Nanobody designs against PTS sugar transporter subunit IIA

The target is PTS sugar transporter subunit IIA from Pseudomonadota.

Target sequence: MLLKDYISEKGVIFATSVSSKKRALELLSESLAQQHSDLTKNKVLDALLAREKLGSTGLGKGIAIPHCRLAEIENIYAAMLKLDEGVEFESADGLAVNFLFCMVVPENAEDEQLQLLSGLAKLLGNDQVRQSIEKCSHAECLYNLLCQGPERLVS

Starting nanobody (VHH), numbered sequentially along the chain: QVQLVESGGGLVQAGASLRLSCAASGSVFNSNFITMGWYRQAPGKQRELVAAIYAGDGSTNYADSVKGRFTISRDRAKNMVYLQMNSLKPEDTAVYYCNFRWVERGDIVQSWGQGTQVTVSS

A model of the two together, with the target as the first chain:
């Protein structure tokens, strides 16, 4: 299963900074709703915020994977946000987050679809990958780096 | 459903060494784990990262205050994670917690141990 099946270059957002964790999640929710007619901004944002209350999705080293499950959708949807200046995200290592990979999954997602989050977390846990993300300045760079990668997300 | 038990803490003199162990139960050592590591909390302070191992490339993350003195390691066969603490300083006095984070049913979840006290006297 490849990430390219769930995100396009149009789902990649660049910004200088955002004022808060909530604002970062709002930008991601807006992007997802603009890309997919079966999503609404408010439904996505509410679900992402509810999940964050259970514990930050910041992995450390400037990376977060905001995610949530939604009823009444059939597909996995994803969006990315890269910030020049990090935002406070309550990450376990205390560092601000400057890259967010957001995933919205169906409530009834199958096991193969659910393994995508594990693969993504492992990919973003790689120092070389994080350094490459930092150097990207445009959507195709991030898309090729993360969504065109080999099947190592499943191994 | 996952339980973590820390051990190896105690009272030692500055300059001494300790080795912390964290025994994990359940299935956290499957292909879905993301990080395993050690955090600490001193009185009146927030819990802070000490050291972590990331599942992807096995890369590590250390707090600046412990770099070169502490080493994190794991034993997958025994479901253990370790923290070797050398050249201990009074500033290292804290309760040390083991933490695992993994993917379960489409979510990133975590578990904390109960903590083990490390006290370093001057």
């Amino acid at each position: 299963m490849l990430l390219k099946d769930y995100i396009s270059e149009k789902g990649v957002i660049f910004a200088t900074s955002v004022s808060s964790k909530k604002r970062a999640l709002e930008l991601l929710s807006e992007s997802l709703a603009q890309q997919h007619s079966d999503l609404t901004k408010n439904k996505v944002l509410d679900a992402l915020l509810a999940r964050e209350k259970l514990g930050s999705t910041g992995l450390g080293k400037g990376i977060a994977i905001p995610h949530c499950r939604l009823a009444e959708i059939e597909n996995i949807y994803a969006a990315m946000l890269k910030l020049d200046e990090g935002v406070e995200f309550e990450s376990a290592d205390g560092l601000a987050v400057n890259f967010l990979f957001c995933m919205v999954v169906p409530e009834n997602a199958e096991d193969e679809q659910l393994q995508l989050l594990s693969g993504l977390a492992k990919l973003l846990g790689n120092d070389q990958v994080r350094q490459s993300i930092e150097k990207c300045s445009h959507a195709e760079c991030l898309y090729n780096l993360l969504c065109q990668g080999p099947e190592r997300l499943v191994s | 459903q996952v339980q973590l038990v820390e051990s190896g803490g105690g009272l030692v003199q500055a300059g001494a060494s300790l080795r912390l162990s964290c025994a994990a139960s359940g299935s956290v050592f499957n292909s879905n784990f993301i990080t395993m590591g050690w955090y600490r909390q001193a009185p009146g302070k927030q819990r802070e990262l000490v050291a972590a191992i990331y599942a992807g490339d096995g890369s590590t993350n250390y707090a600046d205050s412990v770099k070169g003195r502490f080493t994190i390691s794991r034993d997958r066969a025994k479901n253990m994670v370790y923290l070797q603490m050398n050249s201990l300083k009074p500033e290292d006095t804290a309760v040390y917690y083991c933490n695992f984070r993994w993917v379960e049913r489409g979510d990133i979840v975590q578990s904390w141990g109960q903590g083990t006290q490390v006290t370093v006297s001057s």

All structures and outcomes here come from computed predictions of the interface, not from measurements of binding.

1. R101L/D107Y, in the binder's CDR3, is strongly disfavored by the calculation relative to the starting nanobody, which serves as the reference. In the reference, R101 donates a hydrogen bond to the backbone of target G58, while D107 rests against target R51, forms a salt bridge with it and hydrogen bonds to target H67. Leucine has no side-chain donor, and tyrosine has no negative charge to pair with an arginine. The design cannot be placed reliably on the target, so the new side chains have no contacts to interpret. Either mutation could be responsible, and neither is kept.

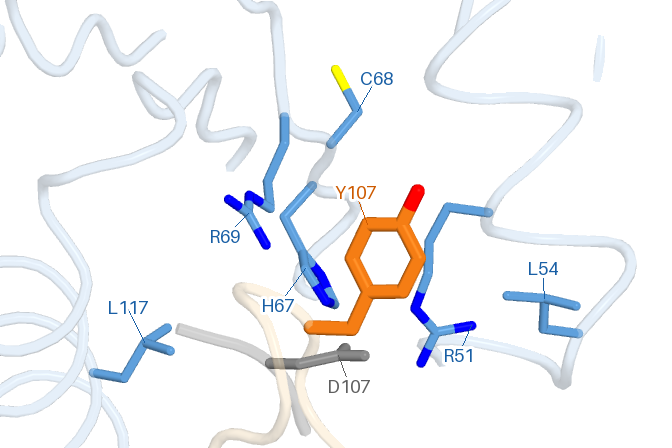
D107Y is shown near target R51, H67 and R69, with the old side chain in gray, the new one in orange and target residues in blue. Each close-up shows one of several predicted models, with close polar atoms joined by dashes; the text goes by what most predictions agree on, which may be fewer bonds.

2. V103T/D107L, also in CDR3, is a much poorer predicted binder than the reference, with no dependable docked structure. Binder V103 normally lies against L117 and S118 on a target helix. Threonine has a similar shape but puts a hydroxyl into that partly nonpolar contact. Leucine at 107 gives up both the salt bridge to target R51 and the hydrogen bond to target H67. The two designs so far share the loss of D107, which suggests that its carboxylate matters, although each carries a second mutation.

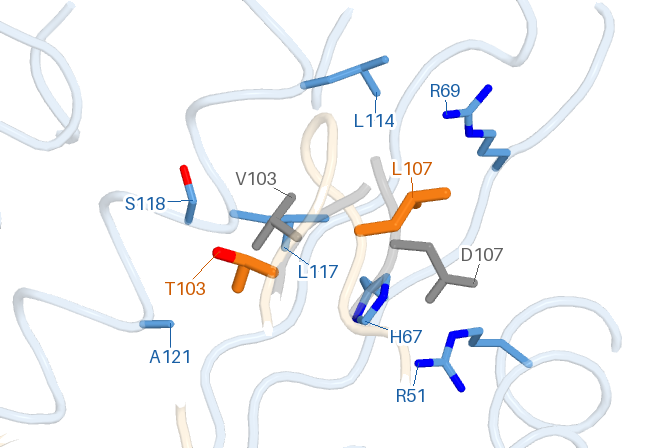
V103T and D107L are shown with target R51, H67, L117 and S118.

3. S59G/I108Q is expected to be a far weaker binder than the reference and yields no trustworthy pose. Binder S59, in CDR2, only grazes target K61, G125, D127 and R130. Binder I108, in CDR3, is more closely engaged: its backbone hydrogen bonds to target R51 and H67, and its side chain sits against target H67 and L117. Glutamine could in principle keep the backbone bonds, but it replaces a branched hydrocarbon with a flexible, polar side chain. Lost packing is a plausible cause, though glycine may also loosen CDR2.

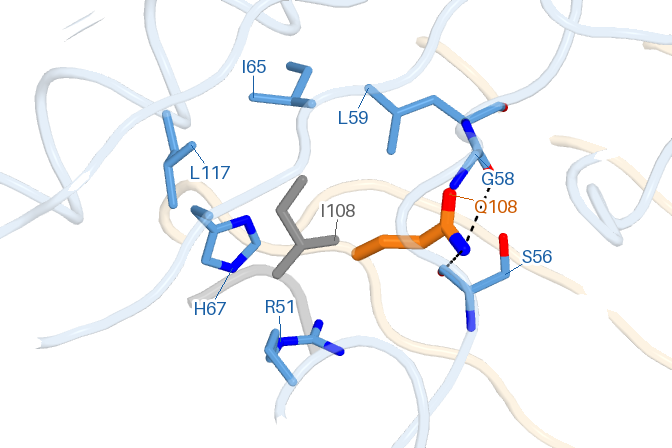
I108Q is shown among target R51, L59, I65, H67 and L117.

4. R101I, as a single mutation, is heavily disfavored by the calculation. The binder's arginine reaches a target loop and hydrogen bonds to the backbone of G58, which the shorter, nonpolar isoleucine cannot do. The model no longer settles on a credible complex. This design isolates position 101 and shows that losing the arginine is enough to upset the prediction, probably because its long, polar side chain helps locate CDR3 on the target.

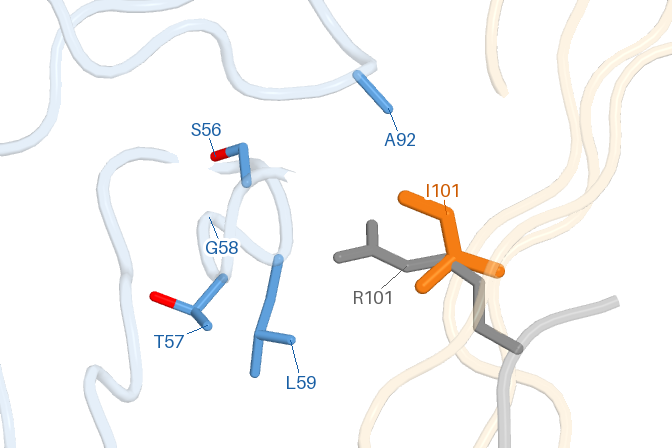
R101I is shown beside target T57, G58, L59 and A92.

5. R101W/I108E gives a far poorer predicted binder, again without a reliable placement, and the starting nanobody remains the reference. Tryptophan is large and has a hydrogen-bond donor, but its rigid ring may be unable to reach the backbone of target G58 as arginine does. Glutamate at binder position 108 brings a charge to the site where isoleucine meets target H67 and L117. Both mutations resemble earlier ones in disfavored designs, and their effects cannot be separated here.

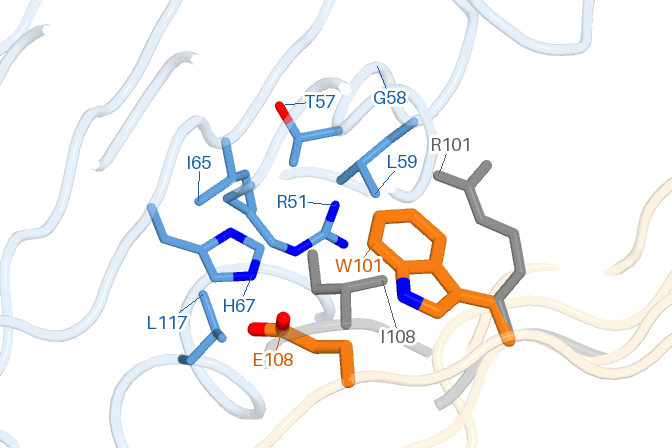
R101W and I108E are shown with target R51, G58, H67 and L117, with the variant laid onto the earlier design's pose.

6. S31L/Y54F is favored by the calculation and becomes the reference. In CDR1, binder S31 makes backbone hydrogen bonds to target S118 and K122, whereas L31 has no persistent contact with the target. In CDR2, binder Y54 hydrogen bonds to the backbone of target L59 and leans on target K61. F54 gives up that bond, keeps the K61 contact and also meets target G125. The prediction thus improves despite lost hydrogen bonds. A ring without a hydroxyl may settle more easily between the lysine's aliphatic stem and the glycine, but an indirect effect of L31 on CDR1 is also possible.

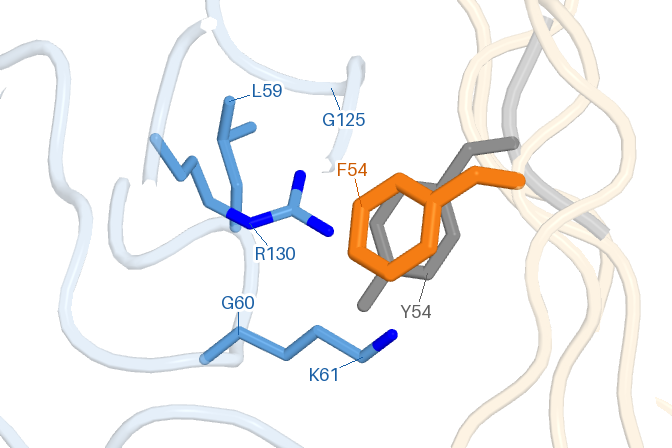
Y54F is shown with target L59, K61 and G125.

7. F54Y/D57N, in CDR2, is expected to bind much more weakly than the new reference and is not kept. The restored tyrosine only brushes target L59 and G125, where phenylalanine sits against K61 and G125. Binder D57 contacts target N126 and hydrogen bonds to the backbone of target D127, close to that residue's like charge. N57 removes the repulsion and hydrogen bonds to target K61 and D127. Elsewhere, binder T35, N61 and R105 gain contacts with target A92, D93 and D111, respectively, while binder N32, I34 and Y39 lose their packing on target S118, A121 and A92. The new polar contacts apparently fail to make up for the lost packing. This fits a preference for phenylalanine at 54, without excluding a cost from D57N.

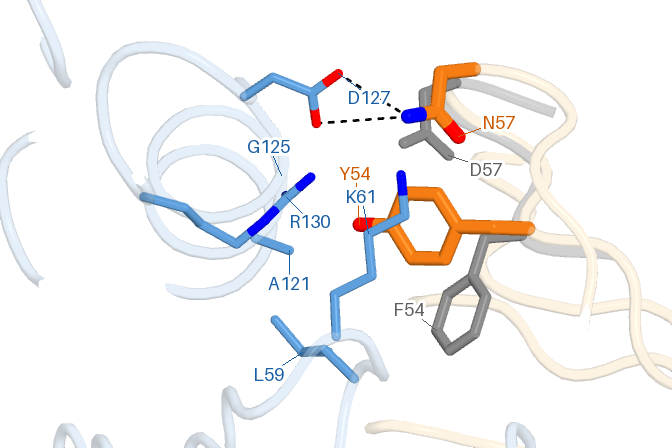
F54Y and D57N are shown with target L59, K61, G125 and D127, with the old binder laid onto the new pose.

8. N32P/T35V, in CDR1, is a better predicted binder, and both mutations enter the reference. The pose shifts. Binder N32 lies against target S118, whereas P32 sits farther along that helix, on A121 and K122. Binder T35 hardly reaches target L59, whereas V35 nestles against target A92 and D93. The unchanged binder F33 gains packing on target L59, G60 and K61, while binder I34 leaves target L59 and A121 and binder Y39 loses its packing on target A92. Proline restricts the backbone and valine replaces a hydroxyl with a methyl, so together they may reshape CDR1 to present F33 to the target. Neither can be credited alone.

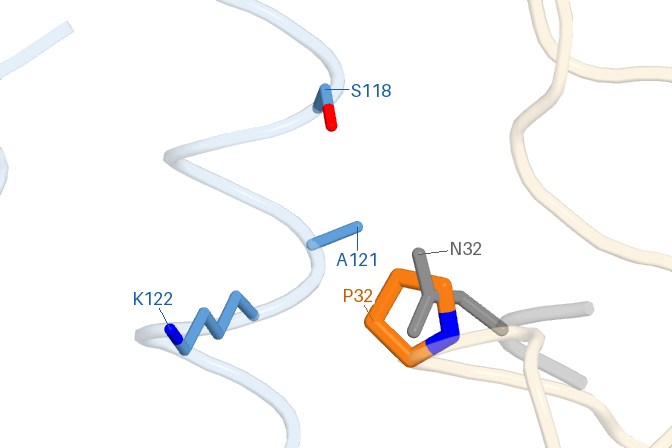
N32P is shown with target S118, A121 and K122, with the old binder laid onto the new pose.

9. With F33Q/S59D, the nanobody is expected to be a much weaker binder, and no convincing pose remains. In the reference, binder F33 fills a largely nonpolar site between a loop and a helix, lined by target L59, G60, K61, I63, A121, L124 and G125. Glutamine offers less hydrophobic surface and would place an amide there. Binder S59 now hydrogen bonds to target K61. Aspartate might pair with that lysine, but it also adds negative charge near binder D57 and target D127. Loss of the ring is the more obvious explanation, though it is not tested separately.

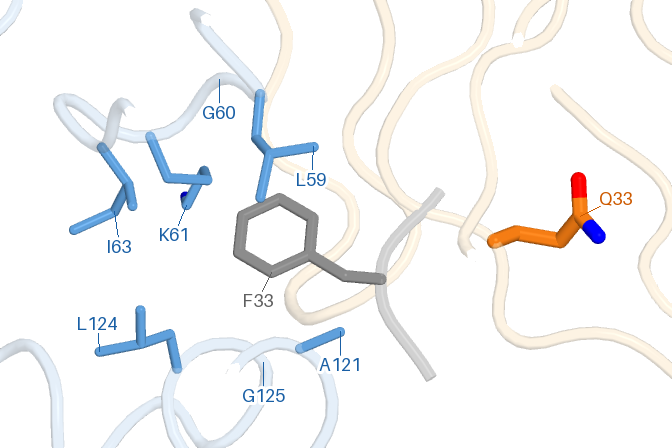
F33Q is shown among target L59, K61, I63, A121 and L124, with the variant laid onto the earlier design's pose.

10. R101I, now made on the reference from design 8, is strongly disfavored by the calculation. Here binder R101 hydrogen bonds to the backbones of target G58 and E90 and lies against target A92, linking two target loops. I101 keeps no lasting contact with the target. Other packing goes too: binder F33 on target K61, binder F54 on target R130 and binder V103 on target L59. The same result in two backgrounds suggests that arginine's reach and hydrogen-bond donors hold the surrounding interface in place.

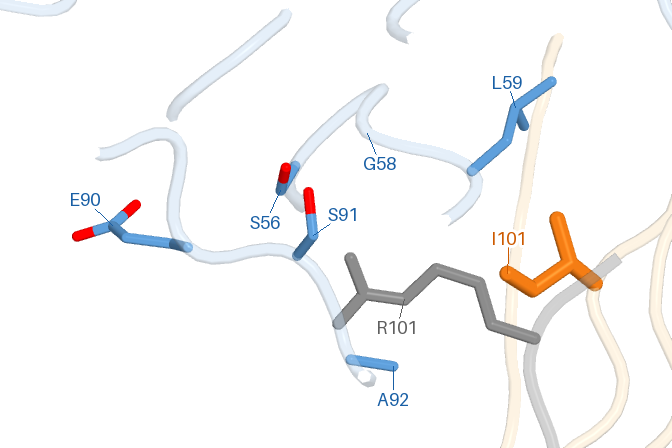
R101I is shown with target G58, L59, E90 and A92.

11. D57Y/G106Y is a much poorer predicted binder than the reference, and its placement on the target is uncertain. Binder D57 forms salt bridges with target K61 and R130, which probably offset its closeness to target D127. Tyrosine cannot supply that charge. Binder G106, in CDR3, hydrogen bonds through its backbone to target Q113, and a bulky ring there could crowd the interface or change the shape of the loop. Either mutation could account for the result.

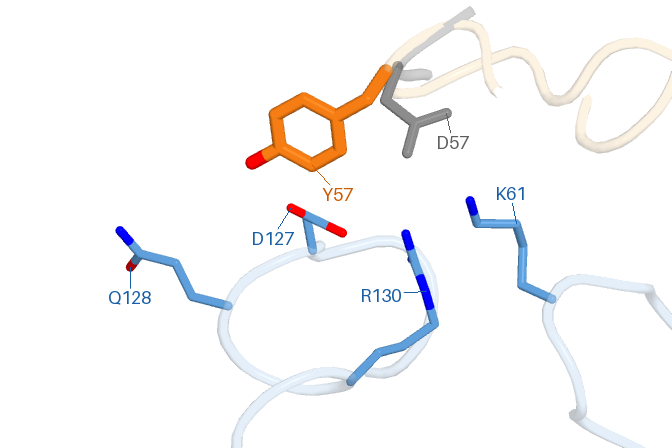
D57Y is shown near target K61, D127 and R130, with the variant laid onto the earlier design's pose.

12. F54A is disfavored by the calculation. The binder's phenylalanine lies against target K61 and R130, while alanine makes only marginal contact with K61. Binder D57 also loses its salt bridge to target R130, and binder P32 and V103 lose packing on target A121 and L59, respectively. This single mutation shows that the ring contributes to the prediction, probably by covering the long side chains of the two basic residues and steadying nearby contacts.

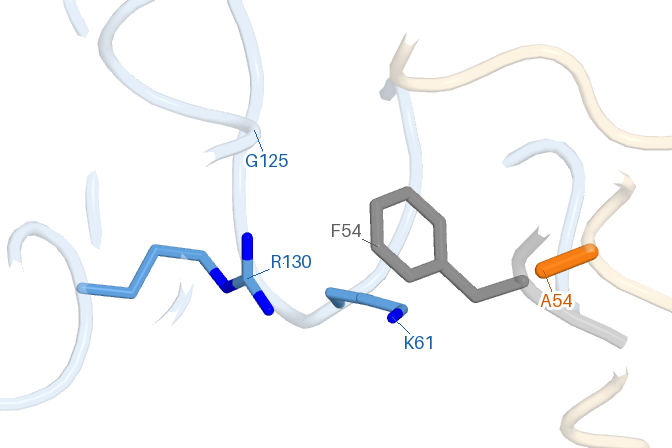
F54A is shown with target K61, G125 and R130.

13. S59Q, in CDR2, is expected to be a weaker binder, so the reference is still design 8. Glutamine hydrogen bonds to target K61 just as serine does, and that contact does not explain the difference. The losses lie elsewhere: binder P32 no longer packs against target A121 and K122, and binder F54 loses target R130. The longer side chain may keep its hydrogen bond only by nudging the binder out of its best fit.

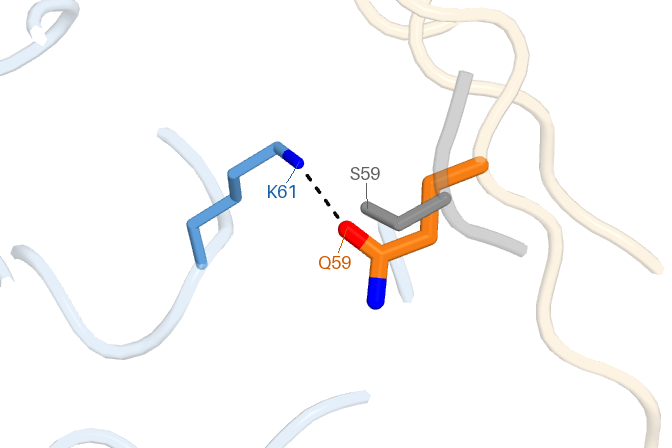
S59Q is shown beside target K61.

14. Q110D, in CDR3, is favored by the calculation and is carried forward as the reference. Binder Q110 has no consistent target contact, and D110 only skims target G55. Binder R101 gains packing on target L59, while binder D57 loses its salt bridge to target R130. The mutation is isolated, but these contacts do not clearly explain its benefit. One possibility is that the shorter, acidic side chain helps position CDR3 and R101.

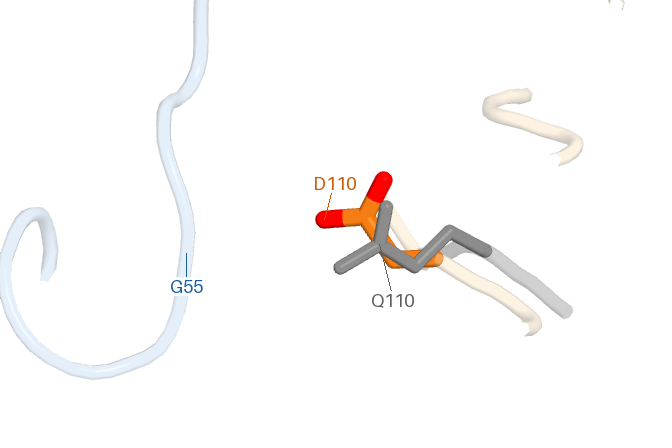
Q110D is shown near target G55.

15. S59A/G106R is expected to bind far more weakly than the reference and is not kept. Alanine at binder position 59 loses the hydrogen bond to target K61 and scarcely meets that residue. Binder R106 keeps the backbone bond to target Q113 and adds packing and a salt bridge with target E110, but it also approaches the positive charge of target R69. Binder F54 gains contacts with target G60 and D93. Meanwhile, binder Y39 loses its hydrogen bond to the backbone of target A92, binder L49 leaves target D93, and binder R101 loses its packing on target L59. The new salt bridge seems too little to offset these losses, although the share due to each mutation is unknown.

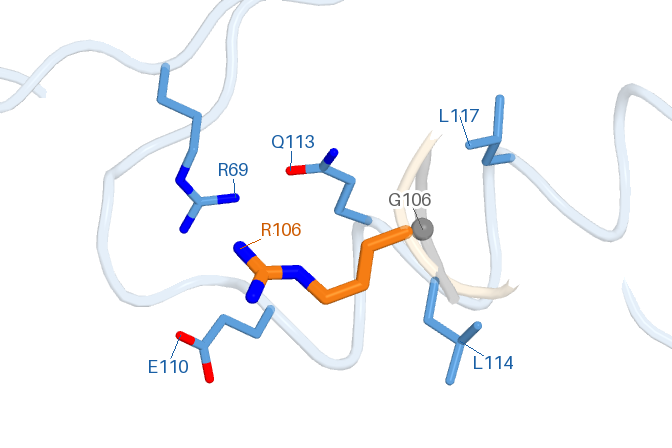
G106R is shown with target R69, E110 and Q113.

The best design overall is design 14, which carries S31L/N32P/T35V/Y54F/Q110D. It is a far better predicted binder than the starting nanobody, and its interface is modelled with confidence.

Final sequence: QVQLVESGGGLVQAGASLRLSCAASGSVFNLPFIVMGWYRQAPGKQRELVAAIFAGDGSTNYADSVKGRFTISRDRAKNMVYLQMNSLKPEDTAVYYCNFRWVERGDIVDSWGQGTQVTVSS

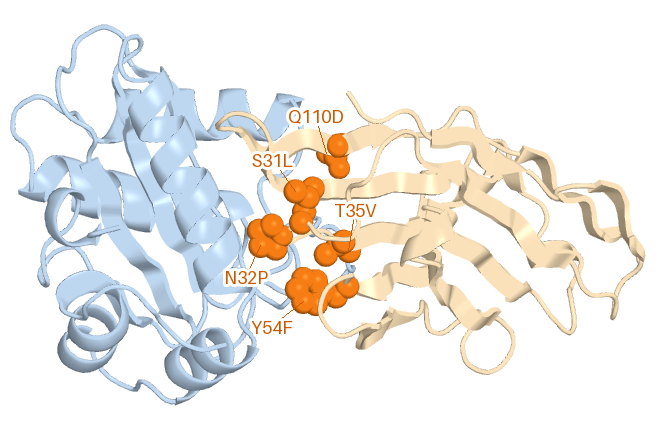
The whole final complex is shown with the target in pale blue, the binder in pale orange and the side chains that differ from the start as orange spheres.

On this target, the predictions favor a binder that combines nonpolar packing with a few well-placed polar side chains. Binder F33 fills the site around target L59, I63, A121 and L124, and binder V103 and I108 extend the hydrophobic cover over target L59 and L117. Every design with a polar replacement at one of these positions is strongly disfavored, though always alongside another mutation. In CDR1, the favored combination is P32 against target A121 and K122 with V35 against target A92 and D93. Framework residues Y39, L49 and N61, with A52 in CDR2, hold the target loop from A92 to L95.

The clearest polar preference is arginine at binder position 101, reaching the backbones of target G58 and E90. The predictions also support keeping binder D107 opposite target R51 and H67, on the evidence of paired mutations only. Around target K61, they favor phenylalanine at binder position 54, a small hydrogen-bonding serine at 59 and, less certainly, aspartate at 57. Aspartate is favored over glutamine at binder position 110, despite little direct contact.

The changes to avoid, by these predictions, are hydrophobic replacements for binder R101 or D107, polar side chains at the nonpolar core, removal of the F54 ring and, tentatively, bulk at G106. An added hydrogen bond or salt bridge is not enough to make a design favored when the packing around it is lost.